# Antibody mutations at a basic helical surface of a bacterial DsrE family protein

This site on a bacterial DsrE family protein is rich in lysine and arginine, whose positive charges sit at the ends of long, flexible hydrocarbon chains. A binder must accommodate both the charged tips, which are costly to remove from water, and the nonpolar stems.

Target sequence: MNTLIIINDPPYGTERLYNGLRLAHALLKREGDVTVFLMGDAVSGAKAGQKTPDGFYNVERMVKRVTTKGRVLLCGTCMDARGIIGEEVVKGAERSTMDALAEITEQADKVLVF

Starting antibody Fv: VH: QVQLVQSGAEVKKPGASVKVSCKASGYTFTKYNMNWVRQAPRQGLEWMGMIARNDRLIRYAQKFKDRVTMTRDTSTSTVYMELSSLRSEDTAVYYCAREYRKGGEFSALDYWGQGTLVTVSS VL: DIVMTQTPLSLSVTPGQPASISCRSSESLVDMDGDNDLYWYLHKPGQPPQLLIYLASNRYSGVPDRFSGSGSGTDFTLKISRVEAEDVGVYYCMQELEDPATFGGGTKVEIK

Predicted starting complex, target first:
């Protein structure tokens, strides 16, 4: 089963990015195929070098975890609009396009928006 | 019974390429990811990458990213690993290994092929 | 990359005696669910590696109960309560928390 998870909200500002990544991880554990597409402020969640205090979650670590068995795609124009370049994002997260999102949406069995 | 049978040993010169095959049987090939791990003489195990069951996800260790290509052929239940621009330090035994999946757990490498010795010498 | 450090490099054990192998990671191996993404393998002479322990402490199917794994975060241990001749080989820990998956340097277990 192919699940597409689209996330719009920023890291740490709300829990939507956090919960979207948790769902992606849980689906991967259930042998699902998962694509996470980060749009808008959510693309900042893929930045490398995020440091959080001990005992607090870390969105970079969560993105890295999803990329081991699933795909994490980043809206390229959203990155450009925020001055985020490829060298600044987690290895395994991929720059993508709205055209690619449309194709993935057509092929997905389920589409969830956070 | 799960089996992973790899192609035979190869001797290559520096700068050449090698393509190692791994034929799977005894399980549903399209439900499991496949990994490649190598072991150089007198050294430990080194992960090279993974090709997902659905062909849409391939992960290469950064060290090999520019030189390795992993492919699969579902009609023959076979995974391939090709390493180009060979160097003497690429002399190693290369293993394919299936990812274990049980009840939604992220998986370990539960079945391994017998290994393929690739020797790179001038 | 997450560095995995094993100690000791080798053990020479009298049959029937316990053995203990340490693995330390450069970063915490705890995932989003609280599981430790740490695995143990045995590479016996003339055989491919075999899985012993998954998620730090769970024995893989068919692995004798004399093998046990423990630990969390960055410090992990594999114990063999009574070493047998068939346990000879090189033991590796591995993390799968993030790419690249990385192995410890190995611990060779021999019979004295």
């Amino acid at each position: 089963m192919n699940t597409l998870i689209i996330i719009n909200d920023p890291p740490y500002g709300t829990e939507r990015l956090y919960n979207g990544l948790r769902l992606a991880h849980a689906l991967l554990k259930r042998e699902g195929d998962v694509t996470v597409f980060l749009m808008g402020d959510a693309v900042s969640g893929a930045k490398a070098g995020q440091k959080t205090p001990d005992g607090f979650y870390n969105v970079e670590r969560m993105v890295k975890r999803v990329t081991t068995k699933g795909r994490v795609l980043l809206c390229g124009t959203c990155m450009d609009a925020r001055g985020i370049i490829g060298e600044e994002v987690v290895k395994g997260a991929e720059r993508s396009t709205m055209d690619a999102l449309a194709e993935i949406t057509e092929q997905a069995d389920k589409v969830l928006v956070f | 019974q799960v089996q992973l049978v790899q192609s035979g040993a190869e001797v290559k010169k520096p700068g050449a390429s090698v393509k190692v095959s791994c034929k799977a049987s005894g399980y549903t090939f399209t439900k499991y990811n496949m990994n490649w791990v190598r072991q150089a003489p007198r050294q430990g195990l080194e992960w090279m990458g993974m090709i997902a069951r659905n062909d849409r996800l391939i992960r290469y260790a950064q060290k090999f990213k520019d030189r390795v290509t992993m492919t699969r052929d579902t009609s023959t239940s076979t995974v391939y690993m090709e390493l180009s621009s060979l160097r003497s330090e690429d002399t190693a035994v290369y293993y394919c290994a299936r990812e274990y999946r049980k009840g939604g757990e992220f998986s370990a490498l539960d079945y391994w092929g017998q290994g393929t010795l690739v020797t790179v010498s001038s | 990359d997450i560095v995995m450090t094993q100690t000791p490099l080798s053990l020479s054990v009298t049959p029937g005696q316990p053995a203990s192998i340490s693995c330390r990671s450069s970063e915490s191996l705890v995932d989003m669910d609280g599981d430790n993404d740490l695995y143990w393998y045995l590479h016996k002479p003339g055989q491919p590696p075999q899985l012993l322990i998954y998620l730090a402490s769970n024995r893989y199917s068919g692995v004798p109960d004399r093998f046990s794994g423990s630990g969390s975060g960055t410090d992990f241990t594999l114990k063999i309560s009574r070493v047998e001749a068939e346990d000879v080989g090189v033991y590796y820990c591995m993390q799968e928390l993030e790419d690249p998956a990385t192995f410890g340097g190995g611990t060779k277990v021999e019979i004295k």

All structures and effects described here were predicted, and none rests on a binding measurement. Heavy- and light-chain residues carry the prefixes H: and L: and are numbered sequentially along each chain. Unprefixed residues, such as histidine H25, belong to the target. Each candidate was made from the best design so far and compared with it.

## CDR-H3 and the loops around K29, E31 and K69

Candidate 1 combined H:F106->M and L:D33->V. In CDR-H3, the phenylalanine had lain against H25, L28, K29, R65 and K69; in CDR-L1, the aspartate had hydrogen-bonded to H25 and formed a salt bridge with K29. The pair was predicted to boost binding and was kept. The methionine only grazed K29, the valine covered H25, A26 and K29, and new salt bridges joined L:E27 to R61 and L:E98 to R61 and R65. A nonpolar group near A26 or the rearranged charge pairing may have helped.

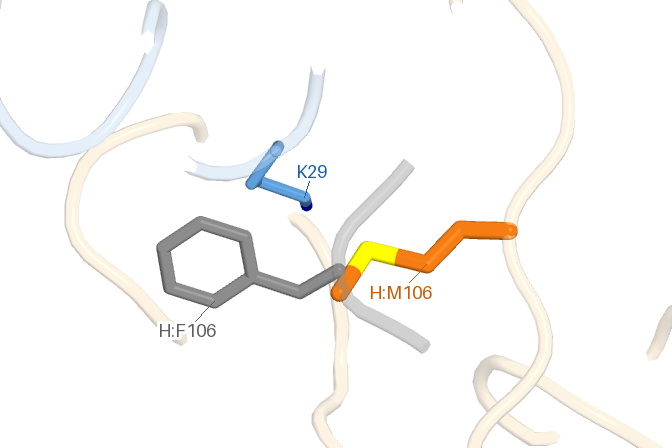
H:F106->M near K29, with the old binder overlaid on the new pose, the old side chain gray, the new one orange and the target blue. Throughout, dashed lines are the polar contacts of just the one model drawn; the text counts only contacts that most of the models share.

Candidate 2 introduced H:G103->P, H:E105->V and, in CDR-L3, L:D99->Y. The glycine had brushed R30 and E31, the glutamate had lacked a steady contact, and the aspartate had rested on T68. Predicted affinity was higher, and all three were carried forward. The tyrosine kept T68 and hydrogen-bonded to K69. Proline and valine made only marginal contact, but the H:G104 backbone between them gained a hydrogen bond to K29, perhaps reflecting a better-positioned loop. No single mutation could be credited.

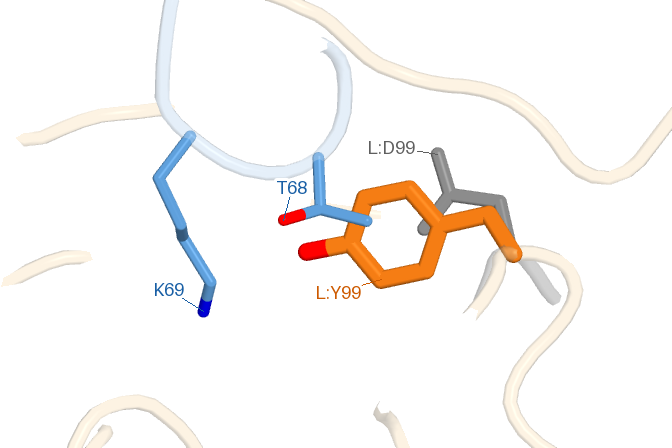
L:D99->Y beside T68 and K69.

Candidate 3 paired H:N54->D, at a CDR-H2 residue that had skimmed D33, with H:R101->K, at a CDR-H3 salt bridge to E31. Predicted binding was essentially unchanged, and neither was kept. Lysine preserved the bridge, while aspartate placed a like charge near D33, apparently at little net cost.

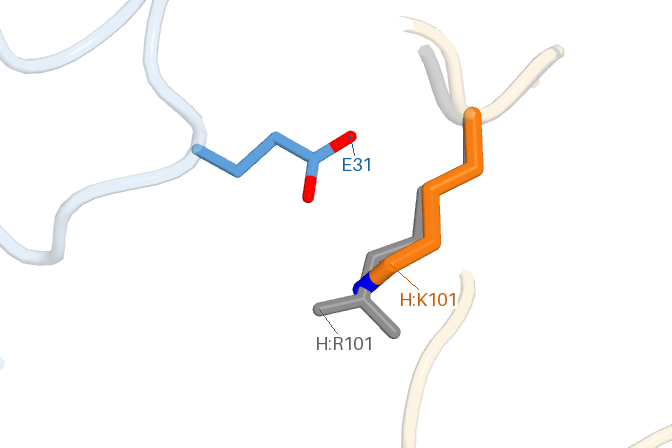
H:R101->K beside E31.

Candidate 4 carried H:N33->W in CDR-H1 and L:Y99->V. The asparagine had scarcely reached K69, whereas the tyrosine had hydrogen-bonded to it and contacted T68. The combination was computed to be favorable and became the best design so far. Tryptophan lay against K69, valine retained T68, H:M50 gained contact with both, and H:R59 hydrogen-bonded to the T68 backbone. Closer nonpolar enclosure of this patch plausibly outweighed the lost tyrosine bond.

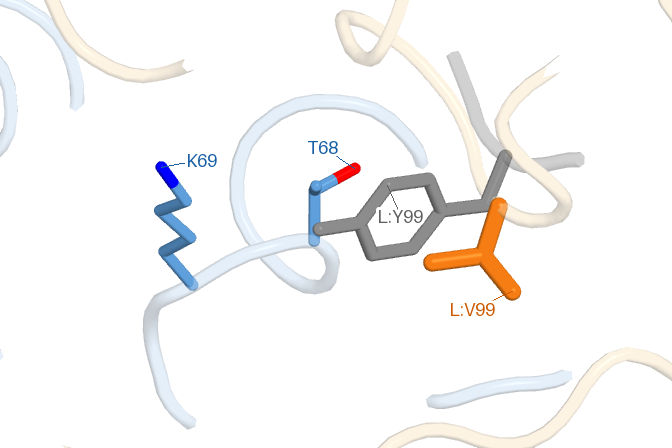
L:Y99->V beside T68 and K69.

## The R61–K69 helix and the E31 loop

Candidate 5 joined H:M106->H to L:E98->W. By now the methionine contacted L28, K29 and K69, and the CDR-L3 glutamate formed salt bridges with R61, K64 and R65. By the model, this candidate was far less likely to bind, and it was dropped. Tryptophan touched the same basic residues but could not offset their charge, and histidine lost L28. The missing salt bridges were a likely cause, although the mutations were not separated.

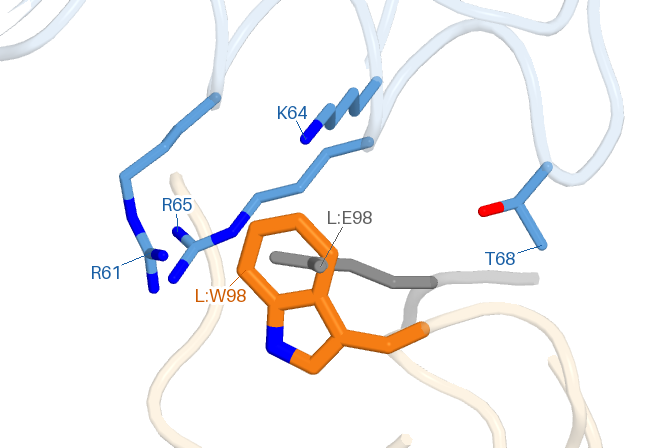
L:E98->W among R61, K64, R65 and T68.

Candidate 6 comprised H:R53->I, H:R101->D and L:S28->Q. H:R53 had engaged D33 and the E31 backbone, H:R101 had paired with E31, and the serine backbone had hydrogen-bonded to R65. Predicted affinity stayed about level, so the set was not adopted. Isoleucine made no steady contact and aspartate faced the like-charged E31, suggesting that these acidic target residues contributed little. Glutamine kept the backbone bond.

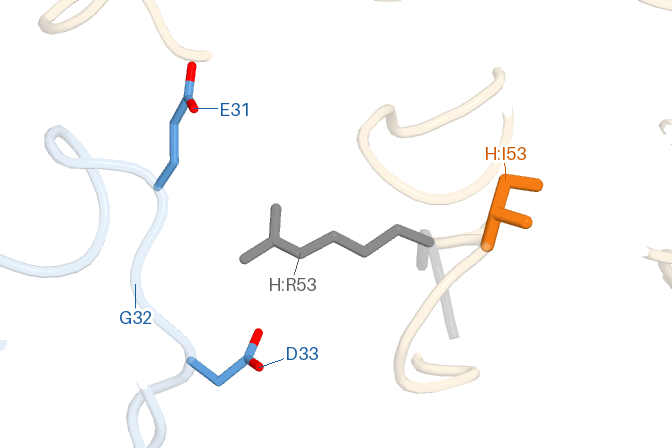
H:R53->I near E31, G32 and D33.

In candidate 7, H:L57->M altered a CDR-H2 residue lying on G70 and R71, and L:S28->F replaced the serine bonded to R65. The pair was computed to be neutral and was set aside. Methionine settled on K69 and G70, and the bond to R65 survived, presumably because it needed only the binder's main chain.

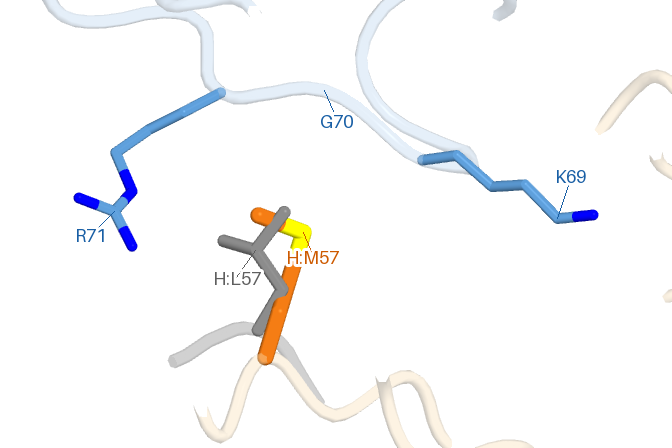
L57->M of the heavy chain beside K69, G70 and R71.

Candidate 8 changed the salt-bridge partners of E31 and K29 through H:R101->F and L:D35->E, respectively. It was about as likely to bind, by the model, and was not retained. Phenylalanine still touched E31 and glutamate still paired with K29, again suggesting that the E31 bridge was dispensable.

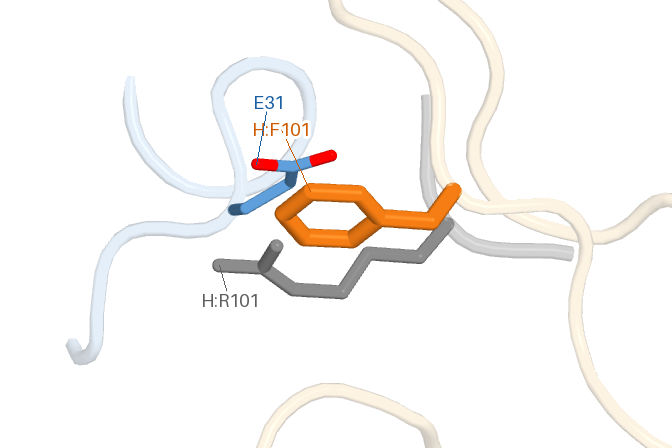
H:R101->F beside E31.

Candidate 9 combined H:K102->A, where lysine had lightly touched K29 and E31, with L:E27->D, where glutamate had leaned on R61 and paired with its charge. Computed binding hardly moved, and the best design so far stood. Alanine grazed E31, and the shorter acid still bridged to R61, which may have sufficed.

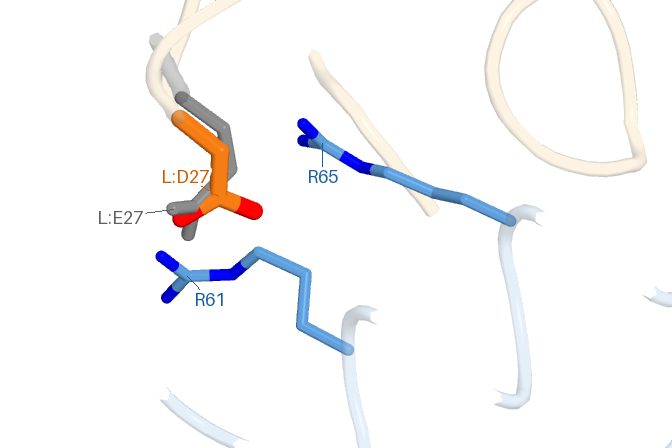
L:E27->D near R61 and R65.

Candidate 10 reversed the charge paired with E31 through H:R101->E and added L:V30->I, at a residue whose backbone had bonded to R65. No appreciable change in affinity was predicted, and neither was kept. Glutamate stayed against E31 despite their like charges, perhaps screened by solvent, and isoleucine preserved the backbone bond.

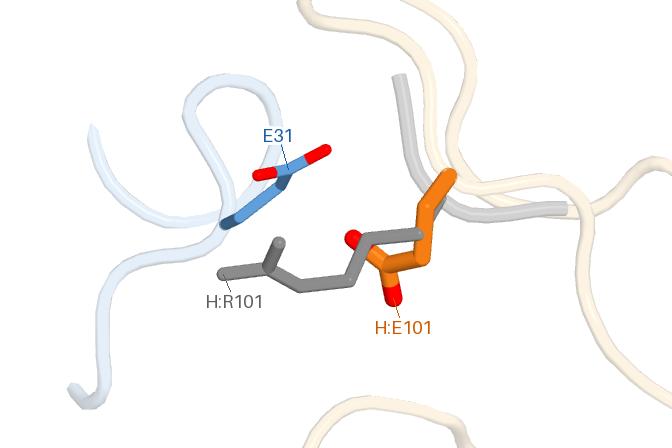
H:R101->E beside E31.

## CDR-H3 and the light-chain loops across both helices

Candidate 11 contained H:K102->E, H:M106->F and H:S107->G. The lysine had brushed K29 and E31 and the serine K69, while methionine had contacted L28, K29 and K69, with a backbone hydrogen bond to the last. Predicted affinity was similar, and the set was not carried forward. Phenylalanine exchanged L28 for H25 and lost that bond; the other two remained peripheral. Methionine thus seemed replaceable, at least in this combination.

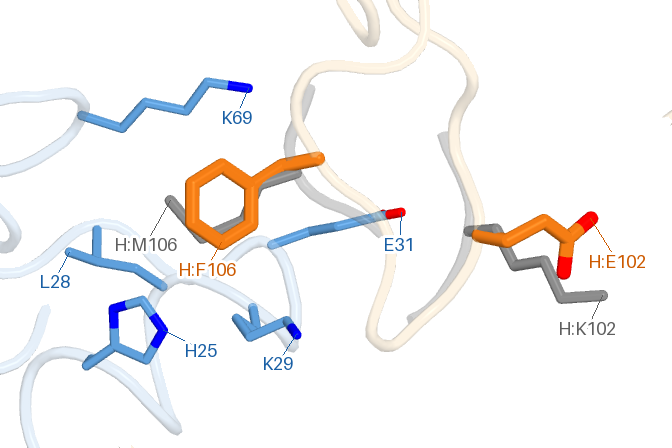
H:M106->F and H:K102->E with H25, L28, K29, E31 and K69.

Candidate 12 paired H:L57->H, at the contact with G70 and R71, with L:E98->A, at the bridges to R61, K64 and R65. These mutations were predicted to diminish binding sharply and were discarded. Histidine kept only R71, and alanine left the basic cluster, merely grazing T68. Large losses had now accompanied both a bulky and a small replacement of L:E98, pointing to its charge as the likely need.

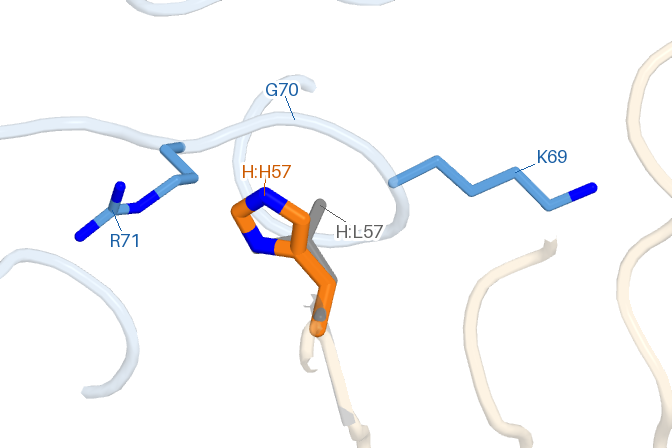
H:L57->H beside K69, G70 and R71.

Candidate 13 introduced H:R101->W and L:D31->P. The arginine had paired with E31; the aspartate had hydrogen-bonded to H25 and bridged to K29. The result was computed to be strongly unfavorable and was not kept. The pose shifted, placing proline against H25, R61, M62 and R65 and tryptophan against L28, K29 and K69, while H:G104 and H:M106 lost their backbone bonds. Given the earlier tolerance at H:R101, the proline, which removed a charge and constrained the backbone, was the likelier cause, though tryptophan may have contributed.

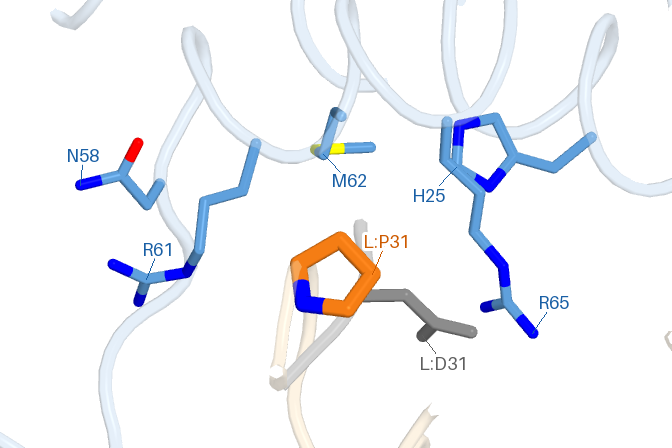
L:D31->P with H25, N58, R61, M62 and R65, the old binder overlaid on the new pose.

Candidate 14 brought together H:R101->N, H:M106->Q and L:E98->W. Arginine had engaged E31, methionine L28, K29 and K69, and glutamate the cluster of R61, K64 and R65. Predicted affinity was much lower, and the candidate was dropped. Asparagine scarcely reached E31, glutamine held only K29, and tryptophan again lay on the cluster without salt bridges, consistent with a need for an acid there.

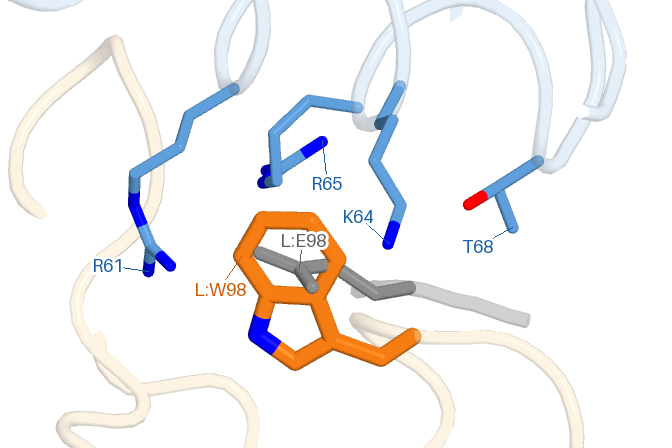
L:E98->W with R61, K64, R65 and T68.

Candidate 15 made the mutations H:G104->A and H:S107->R. The glycine backbone had hydrogen-bonded to K29, and the serine had just reached K69. By the model, binding became less likely, so neither was adopted. Alanine had no steady contact, arginine brought positive charge close to K69, and L:D37 lost its bridge to K29. Repulsion, or a loop shape that depended on glycine, could explain the decline.

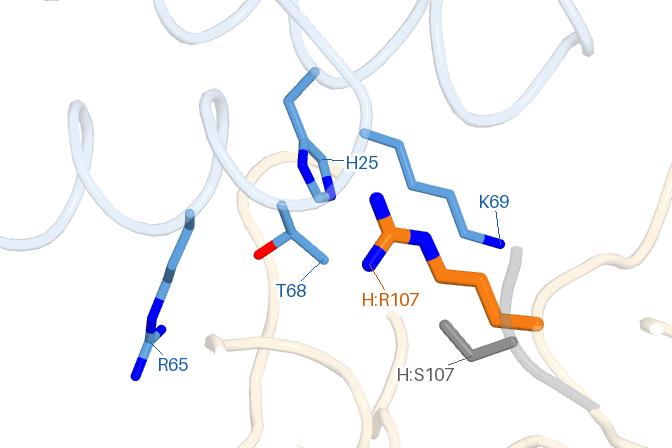
H:S107->R with H25, R65, T68 and K69.

Candidate 16 combined H:M106->W, L:M32->F and the reversion L:V33->D. H:M106 had touched L28, K29 and K69; L:M32 had nestled among L21, R22, H25 and M62; the valine had covered A26 and K29. The set was predicted to diminish binding and was discarded. Tryptophan added H25 and R65, and aspartate regained its K29 bridge but left A26. Phenylalanine traded L21 for R65, and L:E27 separated from R61. The added contacts apparently did not repay those lost.

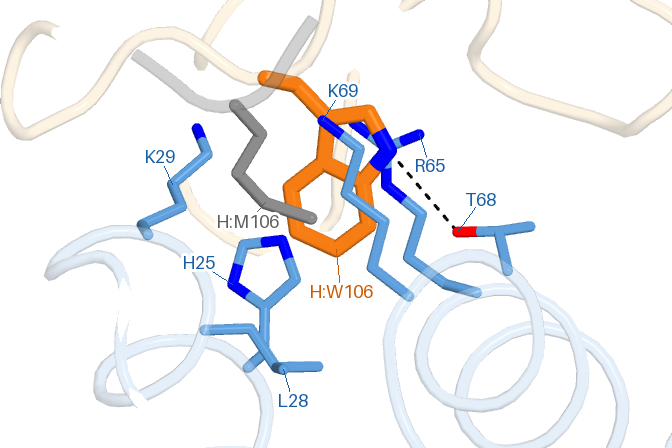
H:M106->W among H25, L28, K29, R65, T68 and K69.

Candidate 17 consisted of H:E99->D, L:M32->Y and L:L97->Y. The glutamate had bridged to K69, the methionine had contacted L21, R22, H25 and M62, and the leucine had rested on R65 with a backbone bond to T68. This combination was computed to be unfavorable and was not kept. Aspartate preserved the bridge, L:Y32 lost L21, and L:Y97 reached R61 while its backbone bond moved to R65. As in candidate 16, a ring may have fitted the L21 patch less well than flexible methionine, but neither candidate isolated that effect.

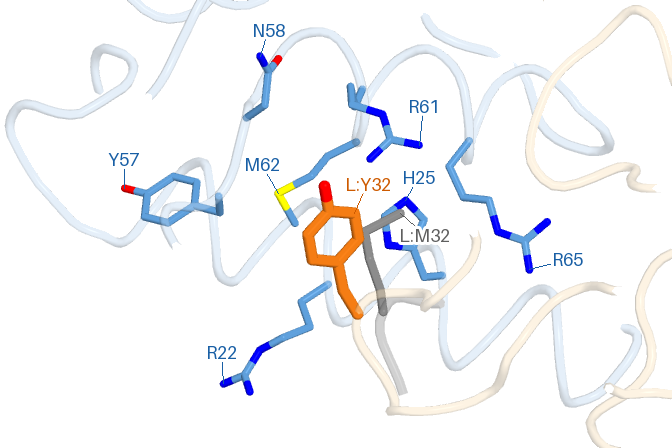
L:M32->Y among R22, H25, Y57, N58, R61, M62 and R65.

## The whole interface

Candidate 4 was the best design overall, with much higher predicted affinity than the start and a confidently modelled interface. Relative to the start, it carried H:N33->W, H:G103->P, H:E105->V, H:F106->M, L:D33->V and L:D99->V.

Final sequence: VH: QVQLVQSGAEVKKPGASVKVSCKASGYTFTKYWMNWVRQAPRQGLEWMGMIARNDRLIRYAQKFKDRVTMTRDTSTSTVYMELSSLRSEDTAVYYCAREYRKPGVMSALDYWGQGTLVTVSS VL: DIVMTQTPLSLSVTPGQPASISCRSSESLVDMVGDNDLYWYLHKPGQPPQLLIYLASNRYSGVPDRFSGSGSGTDFTLKISRVEAEDVGVYYCMQELEVPATFGGGTKVEIK

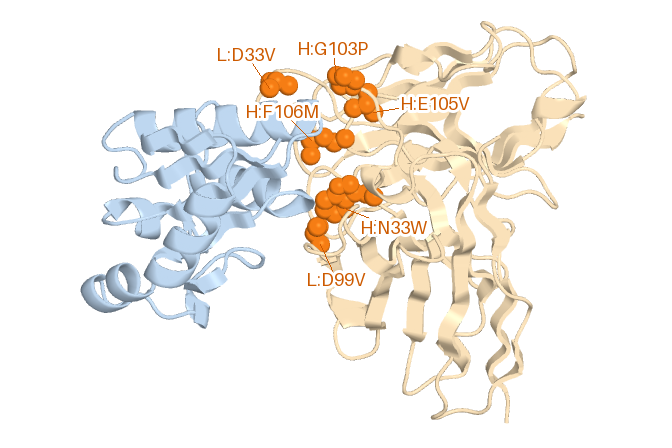
The final complex, with the target pale blue, the binder pale orange and side chains that differ from the start shown as orange spheres.

Because mutations always came in groups, preferences at single positions remain inferences. The predictions favored acids at particular places: above all L:E98 against R61, K64 and R65, and also L:D31 against H25 and K29. Around these they favored nonpolar contact, with H:W33 and H:M106 along K69, L:V99 on T68, L:V33 near A26 and a flexible L:M32 reaching L21, together with glycine at H:G104 for backbone bonding to K29. H:R101, H:K102 and L:S28 tolerated varied chemistry without gain. The predictions disfavored combinations that removed the acid at L:E98 or L:D31, put an aromatic ring in place of L:M32, or replaced H:G104 while adding positive charge beside K69.